# Mutations at the interface of a nanobody and a bacterial protein domain

The target is a bacterial metallo-beta-lactamase-like C-terminal domain-containing protein, and the sequence used here may represent just one domain of it. Its binding site is mostly helical, with adjoining loops, and mixes hydrophobic side chains with histidines and charged residues.

Target sequence: MLPSHGLPFMGLHTRIDDLKAHHAERLDKTLQACAQPATAVQVLKVLFTRPLDAHQLGFATGETLAHLHHLMKLGRVVRTLEEDGVWRYRRA

Starting nanobody sequence: EVQLVESGGGLVQPGRSLTLSCAASGFALRNYSVGWYRQAPGKQRELVAAIVRDEIFYADSVKGRFTISRDNAKNSIYLQMNSLRPEDTALYYCAAFSSITFEMYWGQGTQVTVSS

Residues are numbered sequentially along each chain, not by an antibody convention. All structures and binding outcomes here are computed predictions, and none is measured in an assay.

The starting binder uses all three complementarity-determining regions (CDRs). CDR1 touches target L19 and F59, CDR2 lies along the helix from target G62 to H69, and CDR3 reaches target H22, F48, Q56 and F59, among others. Framework residues gather around target H55. Each variant is built from, and compared with, the current lead, which at first is the starting nanobody.

1. Relative to the current lead, V52R is predicted to disfavor complex formation. The CDR2 valine rests against target G62 and E63, where the glycine's lack of a side chain allows a close approach to the helix. Arginine may be too long for this space, despite its charge being opposite to that of the glutamate. The variant has no reliable modelled pose with which to check that idea, and valine stays.

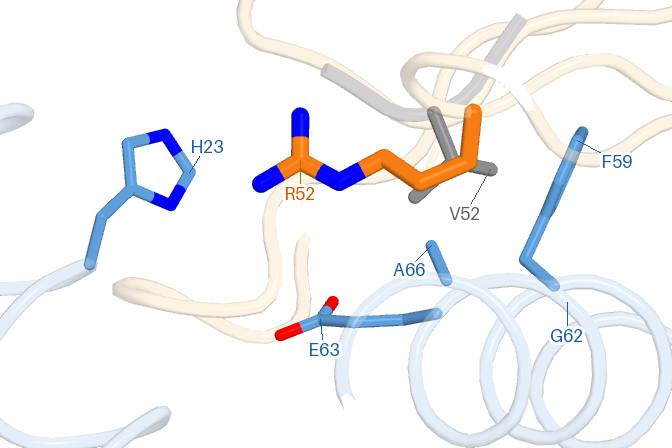
V52R near target G62 and E63, with the old side chain in gray, the new one in orange and target residues in blue. These views use one predicted model apiece and draw its polar contacts as dashes; some don't hold up in repeat predictions, and the text doesn't count them.

2. E55P in the binder is predicted to make it a poorer partner than the current lead. The CDR2 glutamate lies against target A66 and H69, whereas the proline variant cannot be placed with confidence. Proline restricts the backbone and lacks an amide hydrogen, so it may distort the loop as well as remove a useful side chain. The lead is unchanged.

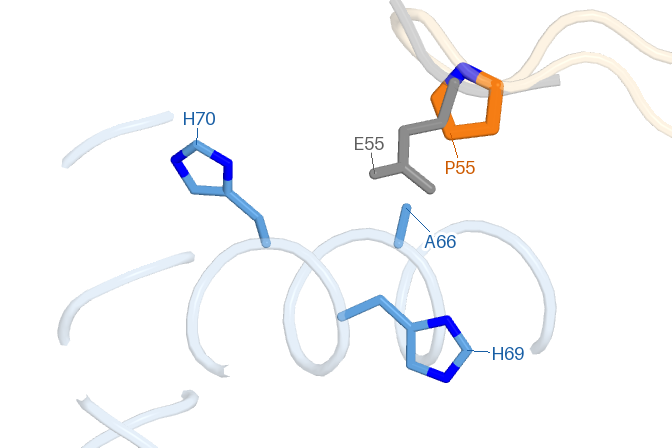
E55P beside target A66, H69 and H70.

3. What N31D does is leave predicted binding about where it was. Asparagine and aspartate have nearly the same shape, and either one at this CDR1 position touches target L19. The added negative charge brings no evident benefit or penalty, and the lead keeps asparagine.

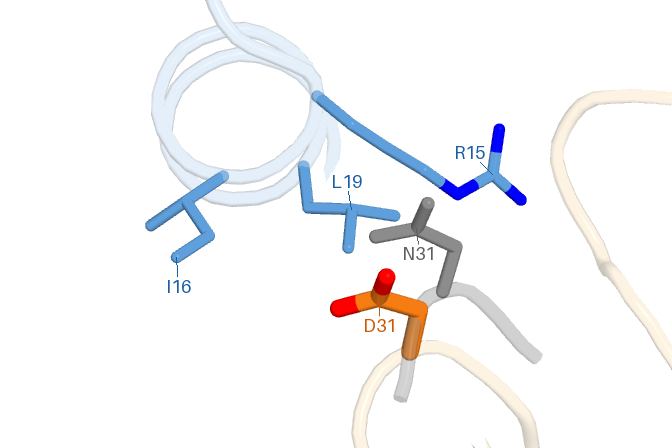
N31D with target R15, I16 and L19.

4. If we introduce S33D, we see tighter predicted binding. In CDR1, serine touches target F59, while aspartate reaches both F59 and E63. Binder R53 also gains contact with target A66, and binder S99 with target E63, although some packing against target F48 and F59 is lost elsewhere. Two nearby carboxylates would normally repel, so simple charge matching does not explain the result. The adjusted fit may outweigh that cost. The S33D variant becomes the current lead.

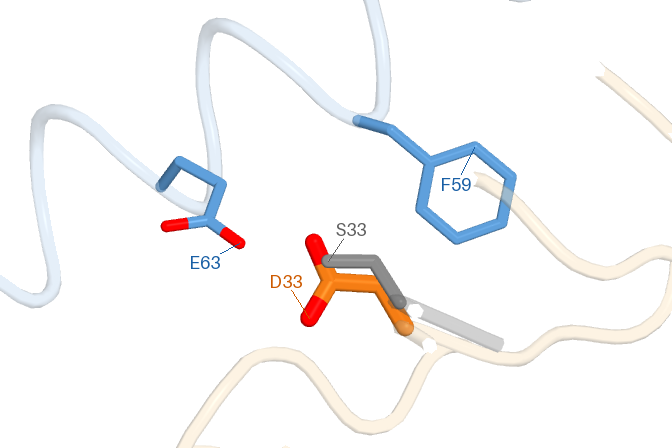
S33D next to target F59 and E63.

5. Following D33M/F102Q, modelled binding is reduced. Methionine in CDR1 still touches target F59 and E63. Glutamine in CDR3 keeps the backbone hydrogen bond to target Q56 and the contacts with target F48 and R50, but loses the ring's contact with target L52. Poorer hydrophobic packing is a plausible cause, as is removal of the aspartate, and this pair cannot separate them. Neither mutation is kept.

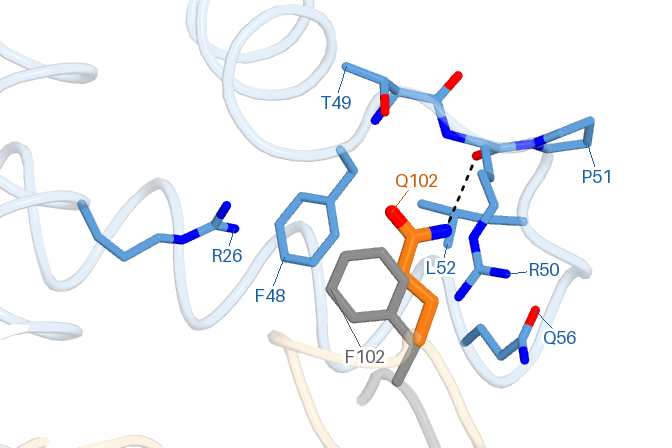
F102Q among target residues including F48, R50, L52 and Q56.

6. The G26Y/I100H variant, set against the current lead, is judged worse in predicted binding. Binder G26 in CDR1 only grazes target H13, and tyrosine finds no lasting partner. In CDR3, I100 lies against target L19 and H22, while histidine retains only H22. Losing the aliphatic contact with leucine could account for the decline, but so could replacing a flexible glycine with a bulky residue. Both mutations are set aside.

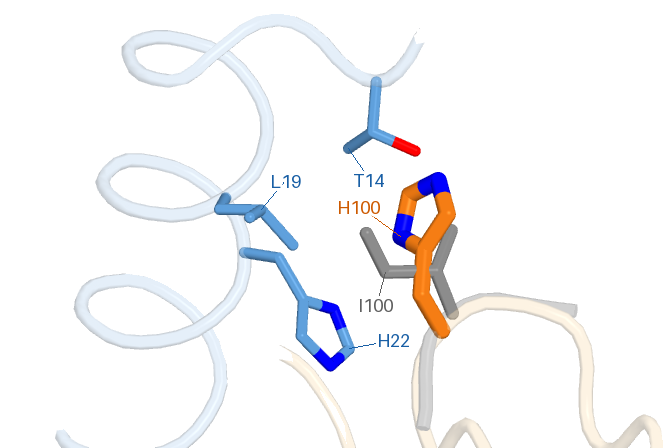
I100H with target T14, L19 and H22.

7. Relative to the current lead, A28T seems to leave modelled complex formation unaffected. The CDR1 alanine has no persistent contact with the target, and threonine merely brushes target L12. The position appears too peripheral for a slightly larger, more polar side chain to matter, and alanine remains.

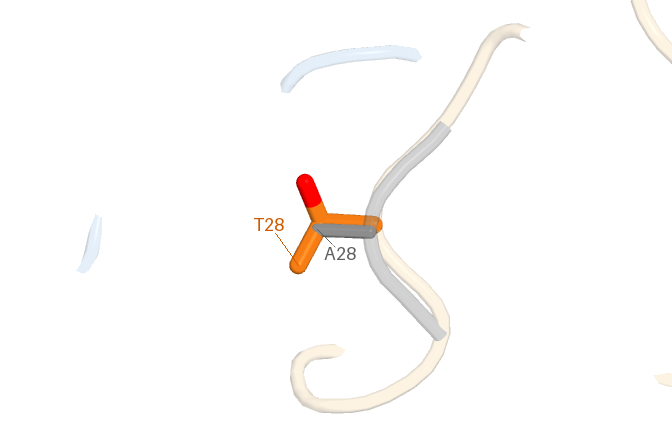
A28T, with no target residue near enough to be drawn.

8. Y105L gives a binder predicted to be on par with the current lead. The CDR3 tyrosine does not consistently touch the target, whereas leucine meets target F9, as do binder Y32 and A96 in this variant. Binder R53 also gains a hydrogen bond to target H23. These additions bring no clear advantage, a reminder that more contacts need not mean a better design. The mutation is not carried forward.

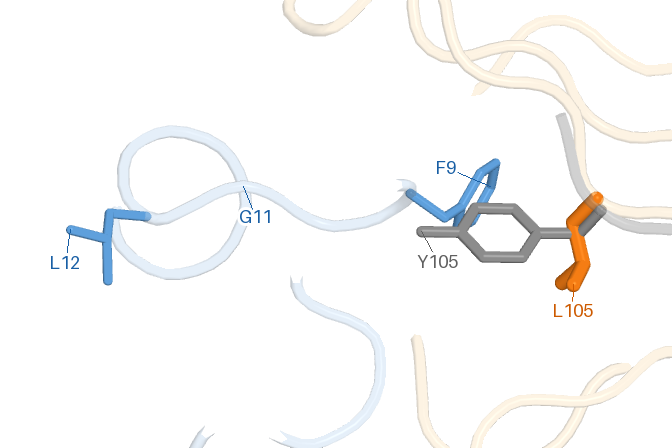
Y105L near target F9, G11 and L12.

9. The effect of N31I is to leave expected binding much as it was. In the current lead, this CDR1 asparagine forms a hydrogen bond with the backbone of target T14. Isoleucine cannot make that bond and instead leans on target R15. One interaction may compensate for the other, or, as N31D also suggests, the position may simply be tolerant. Asparagine is retained.

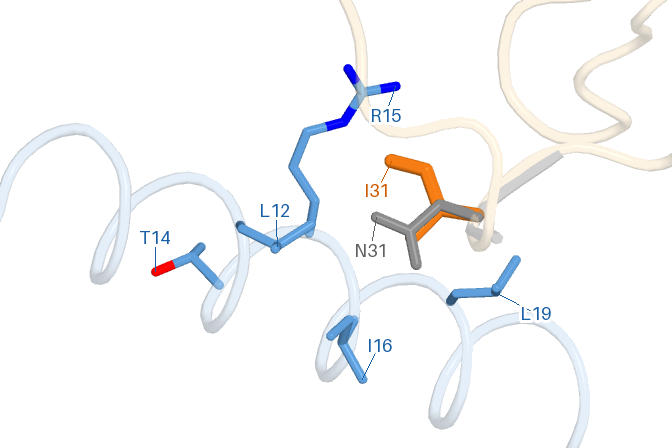
N31I alongside target residues including T14, R15 and L19.

10. If we introduce F102Y, the prediction is tighter binding. The CDR3 ring keeps its contacts with target F48, R50 and L52, and the backbone keeps its hydrogen bond to target Q56. Tyrosine adds a hydrogen bond to the backbone of target T49. Nearby, binder F97 and S99 regain contact with target F48, while S99 loses its packing against target E63. The likely advantage is a hydroxyl that anchors the ring to the target loop without sacrificing aromatic packing. The current lead is now S33D/F102Y.

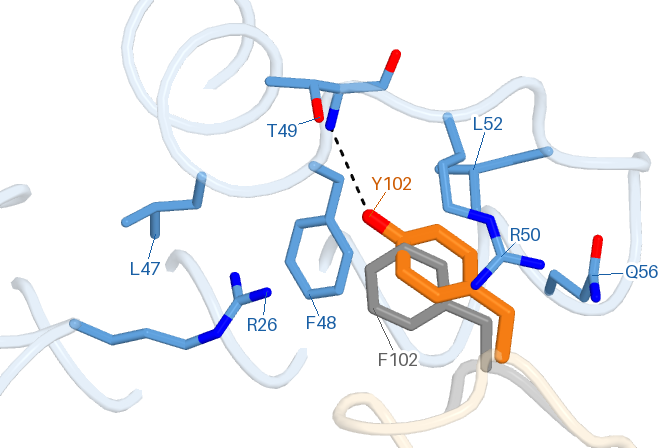
F102Y among target residues including F48, T49, R50, L52 and Q56.

11. Following R30K, computed binding is essentially unaltered. The CDR1 arginine lies against target I16, while lysine keeps the positive charge but has no regular partner. Elsewhere, binder V52 gains contact with target F59. The arginine's contact therefore looks dispensable, though with no gain from the exchange the lead stays as it is.

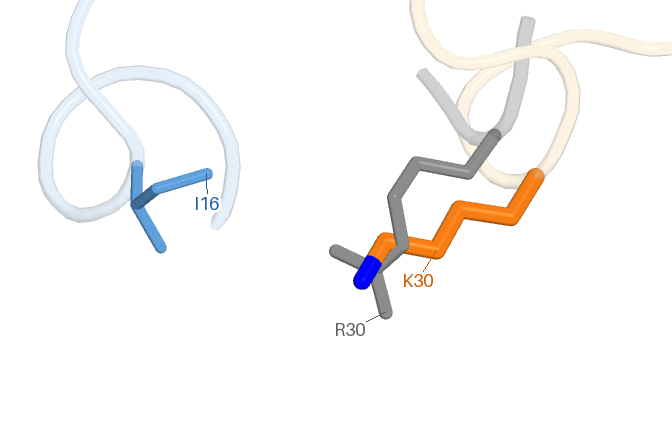
R30K beside target I16.

12. Compared with the current lead, the G26P variant is judged equivalent in predicted binding. Glycine makes only glancing contact with target L12, and proline makes none that persists. The start of CDR1 thus appears to accept a much stiffer residue. This hints that I100H contributed to the decline in variant 6, although tolerance of proline does not establish tolerance of tyrosine. Glycine stays.

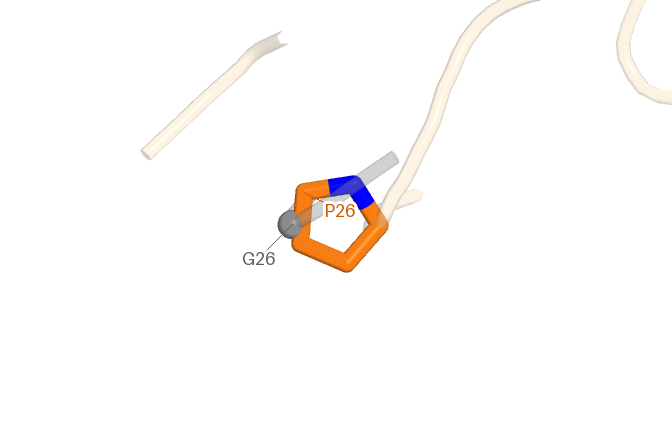
G26P, with no target residue within drawing distance.

13. Relative to the current lead, D33K is predicted to strongly disfavor complex formation. Lysine still touches target F59 and E63, and it replaces the like-charge pairing with a salt bridge to E63. Binder E55 gains a salt bridge to target K73 and binder A50 meets target F59, while binder R53 loses target A66. These contacts do not explain so large a decline. One possibility is that a long, charged side chain is costly to bury here, which would fit the better showing of both serine and aspartate. The lead keeps aspartate.

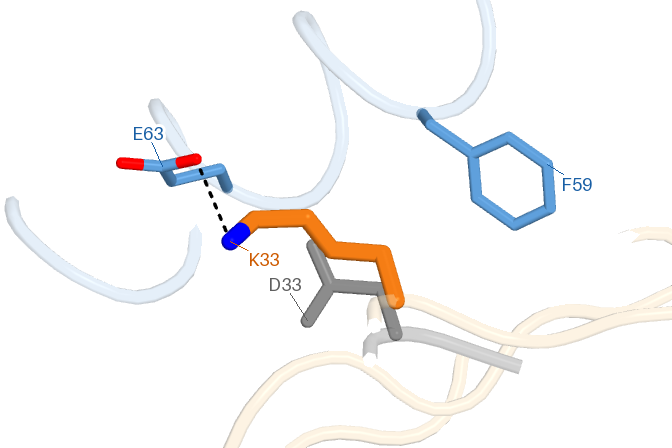
D33K next to target F59 and E63.

14. F97R gives what is predicted to be a far poorer binder than the current lead. The CDR3 phenylalanine sits against target F48, Q56 and F59, forming an aromatic cluster across the interface. With arginine, no dependable arrangement of the complex emerges. Placing a charge in this largely hydrophobic setting probably both disrupts the packing and carries a desolvation cost. Phenylalanine is retained.

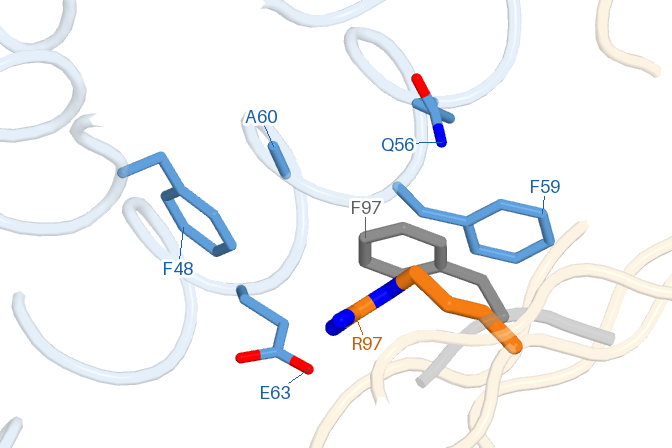
F97R, with the variant overlaid on the earlier design's pose, near target F48, Q56 and F59.

15. What R53I/Y105V does is boost predicted binding. In CDR2, isoleucine preserves the arginine's contacts with target H23, A66 and H67 and adds target E63. At CDR3 position 105, neither tyrosine nor valine has a lasting contact. A compact hydrophobic residue may fit this helical surface better than a flexible, charged one. The contacts point toward R53I, but neither mutation is tested alone, and valine could act indirectly through the binder's own structure. Both enter the current lead.

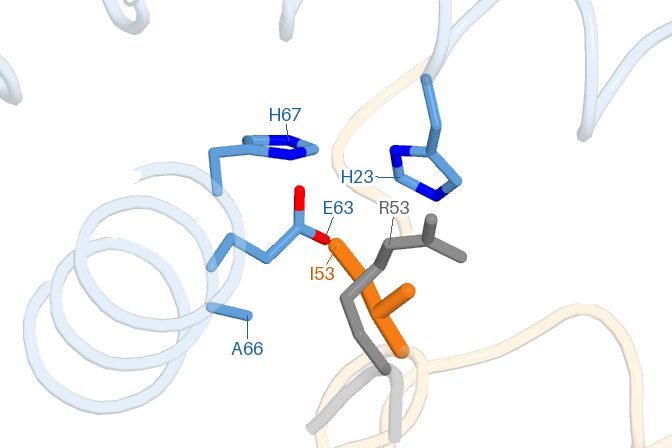
R53I with target H23, E63, A66 and H67.

16. If we introduce T101D/Y102F, we see looser modelled binding. Binder T101 in CDR3 makes a backbone hydrogen bond to target R50, but aspartate holds no stable contact, even with that oppositely charged residue. Phenylalanine preserves the ring contacts at position 102 and gives up the bond to the backbone of target T49. Binder F97 also loses target F48, while binder S99 gains a hydrogen bond to target R26. The result agrees with the benefit of tyrosine in variant 10, although the share due to T101D is unknown. Neither mutation is adopted.

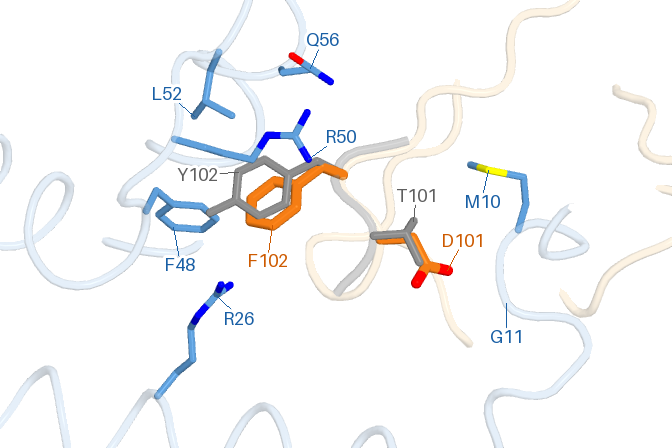
T101D/Y102F among target residues including R26, F48, R50, L52 and Q56.

17. Following F57L/F97V, predicted binding is greatly reduced. In CDR2, leucine keeps the contact with target G62 but no longer reaches target L65. In CDR3, valine keeps target F59 but loses F48 and Q56. Contacts also shift elsewhere, with binder D33 parting from target E63 and binder E55 losing its packing against target H69. Both replacements are hydrophobic, which suggests that size and shape matter at one or both positions. The lead keeps both phenylalanines.

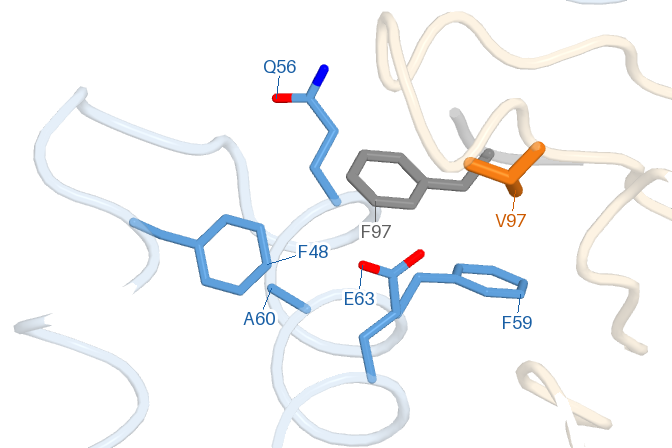
F97V near target F48, Q56 and F59.

The best design overall is variant 15, which carries S33D/R53I/F102Y/Y105V and is predicted to bind far better than the starting nanobody.

Final nanobody sequence: EVQLVESGGGLVQPGRSLTLSCAASGFALRNYDVGWYRQAPGKQRELVAAIVIDEIFYADSVKGRFTISRDNAKNSIYLQMNSLRPEDTALYYCAAFSSITYEMVWGQGTQVTVSS

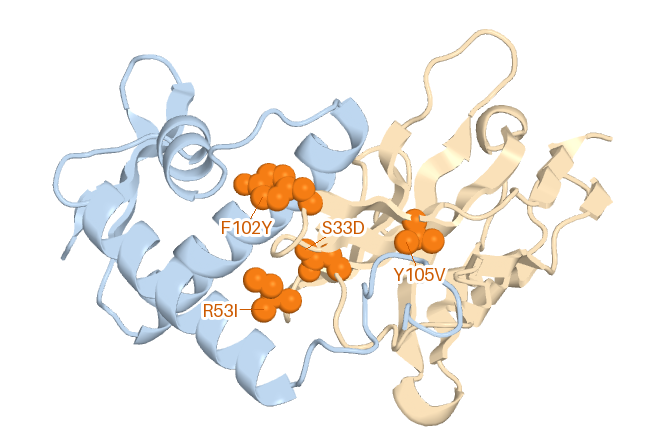
The whole final complex, with the target in pale blue, the binder in pale orange and side chains that differ from the start as orange spheres.

For this target, the predictions favor aromatic residues in CDR3. Binder F97 spans target F48, Q56 and F59, while Y102 combines ring packing with a hydrogen bond to the backbone of target T49. They also favor a short side chain at binder position 33, with aspartate the best of those tried despite its closeness to target E63. Along the target helix from G62 to H69, the preferred design places compact hydrophobic residues at binder positions 52 and 53, glutamate at 55 and phenylalanine at 57, though the evidence for 53 and 57 comes from paired mutations.

Around this core, binder S99 hydrogen-bonds to target H22 and E63, binder I100 covers target L19, and the backbone of binder T101 engages target R50. Framework residues Y37, R45 and W106 surround target H55, but their importance is untested. Single mutations at binder positions 26, 28, 30, 31 and 105 make little predicted difference. The predictions argue against long, positively charged side chains at binder positions 33, 52 and 97, against proline at 55, and against replacing both rings at 57 and 97 with smaller groups. At this site, they appear to reward a close fit more than the simple pairing of opposite charges.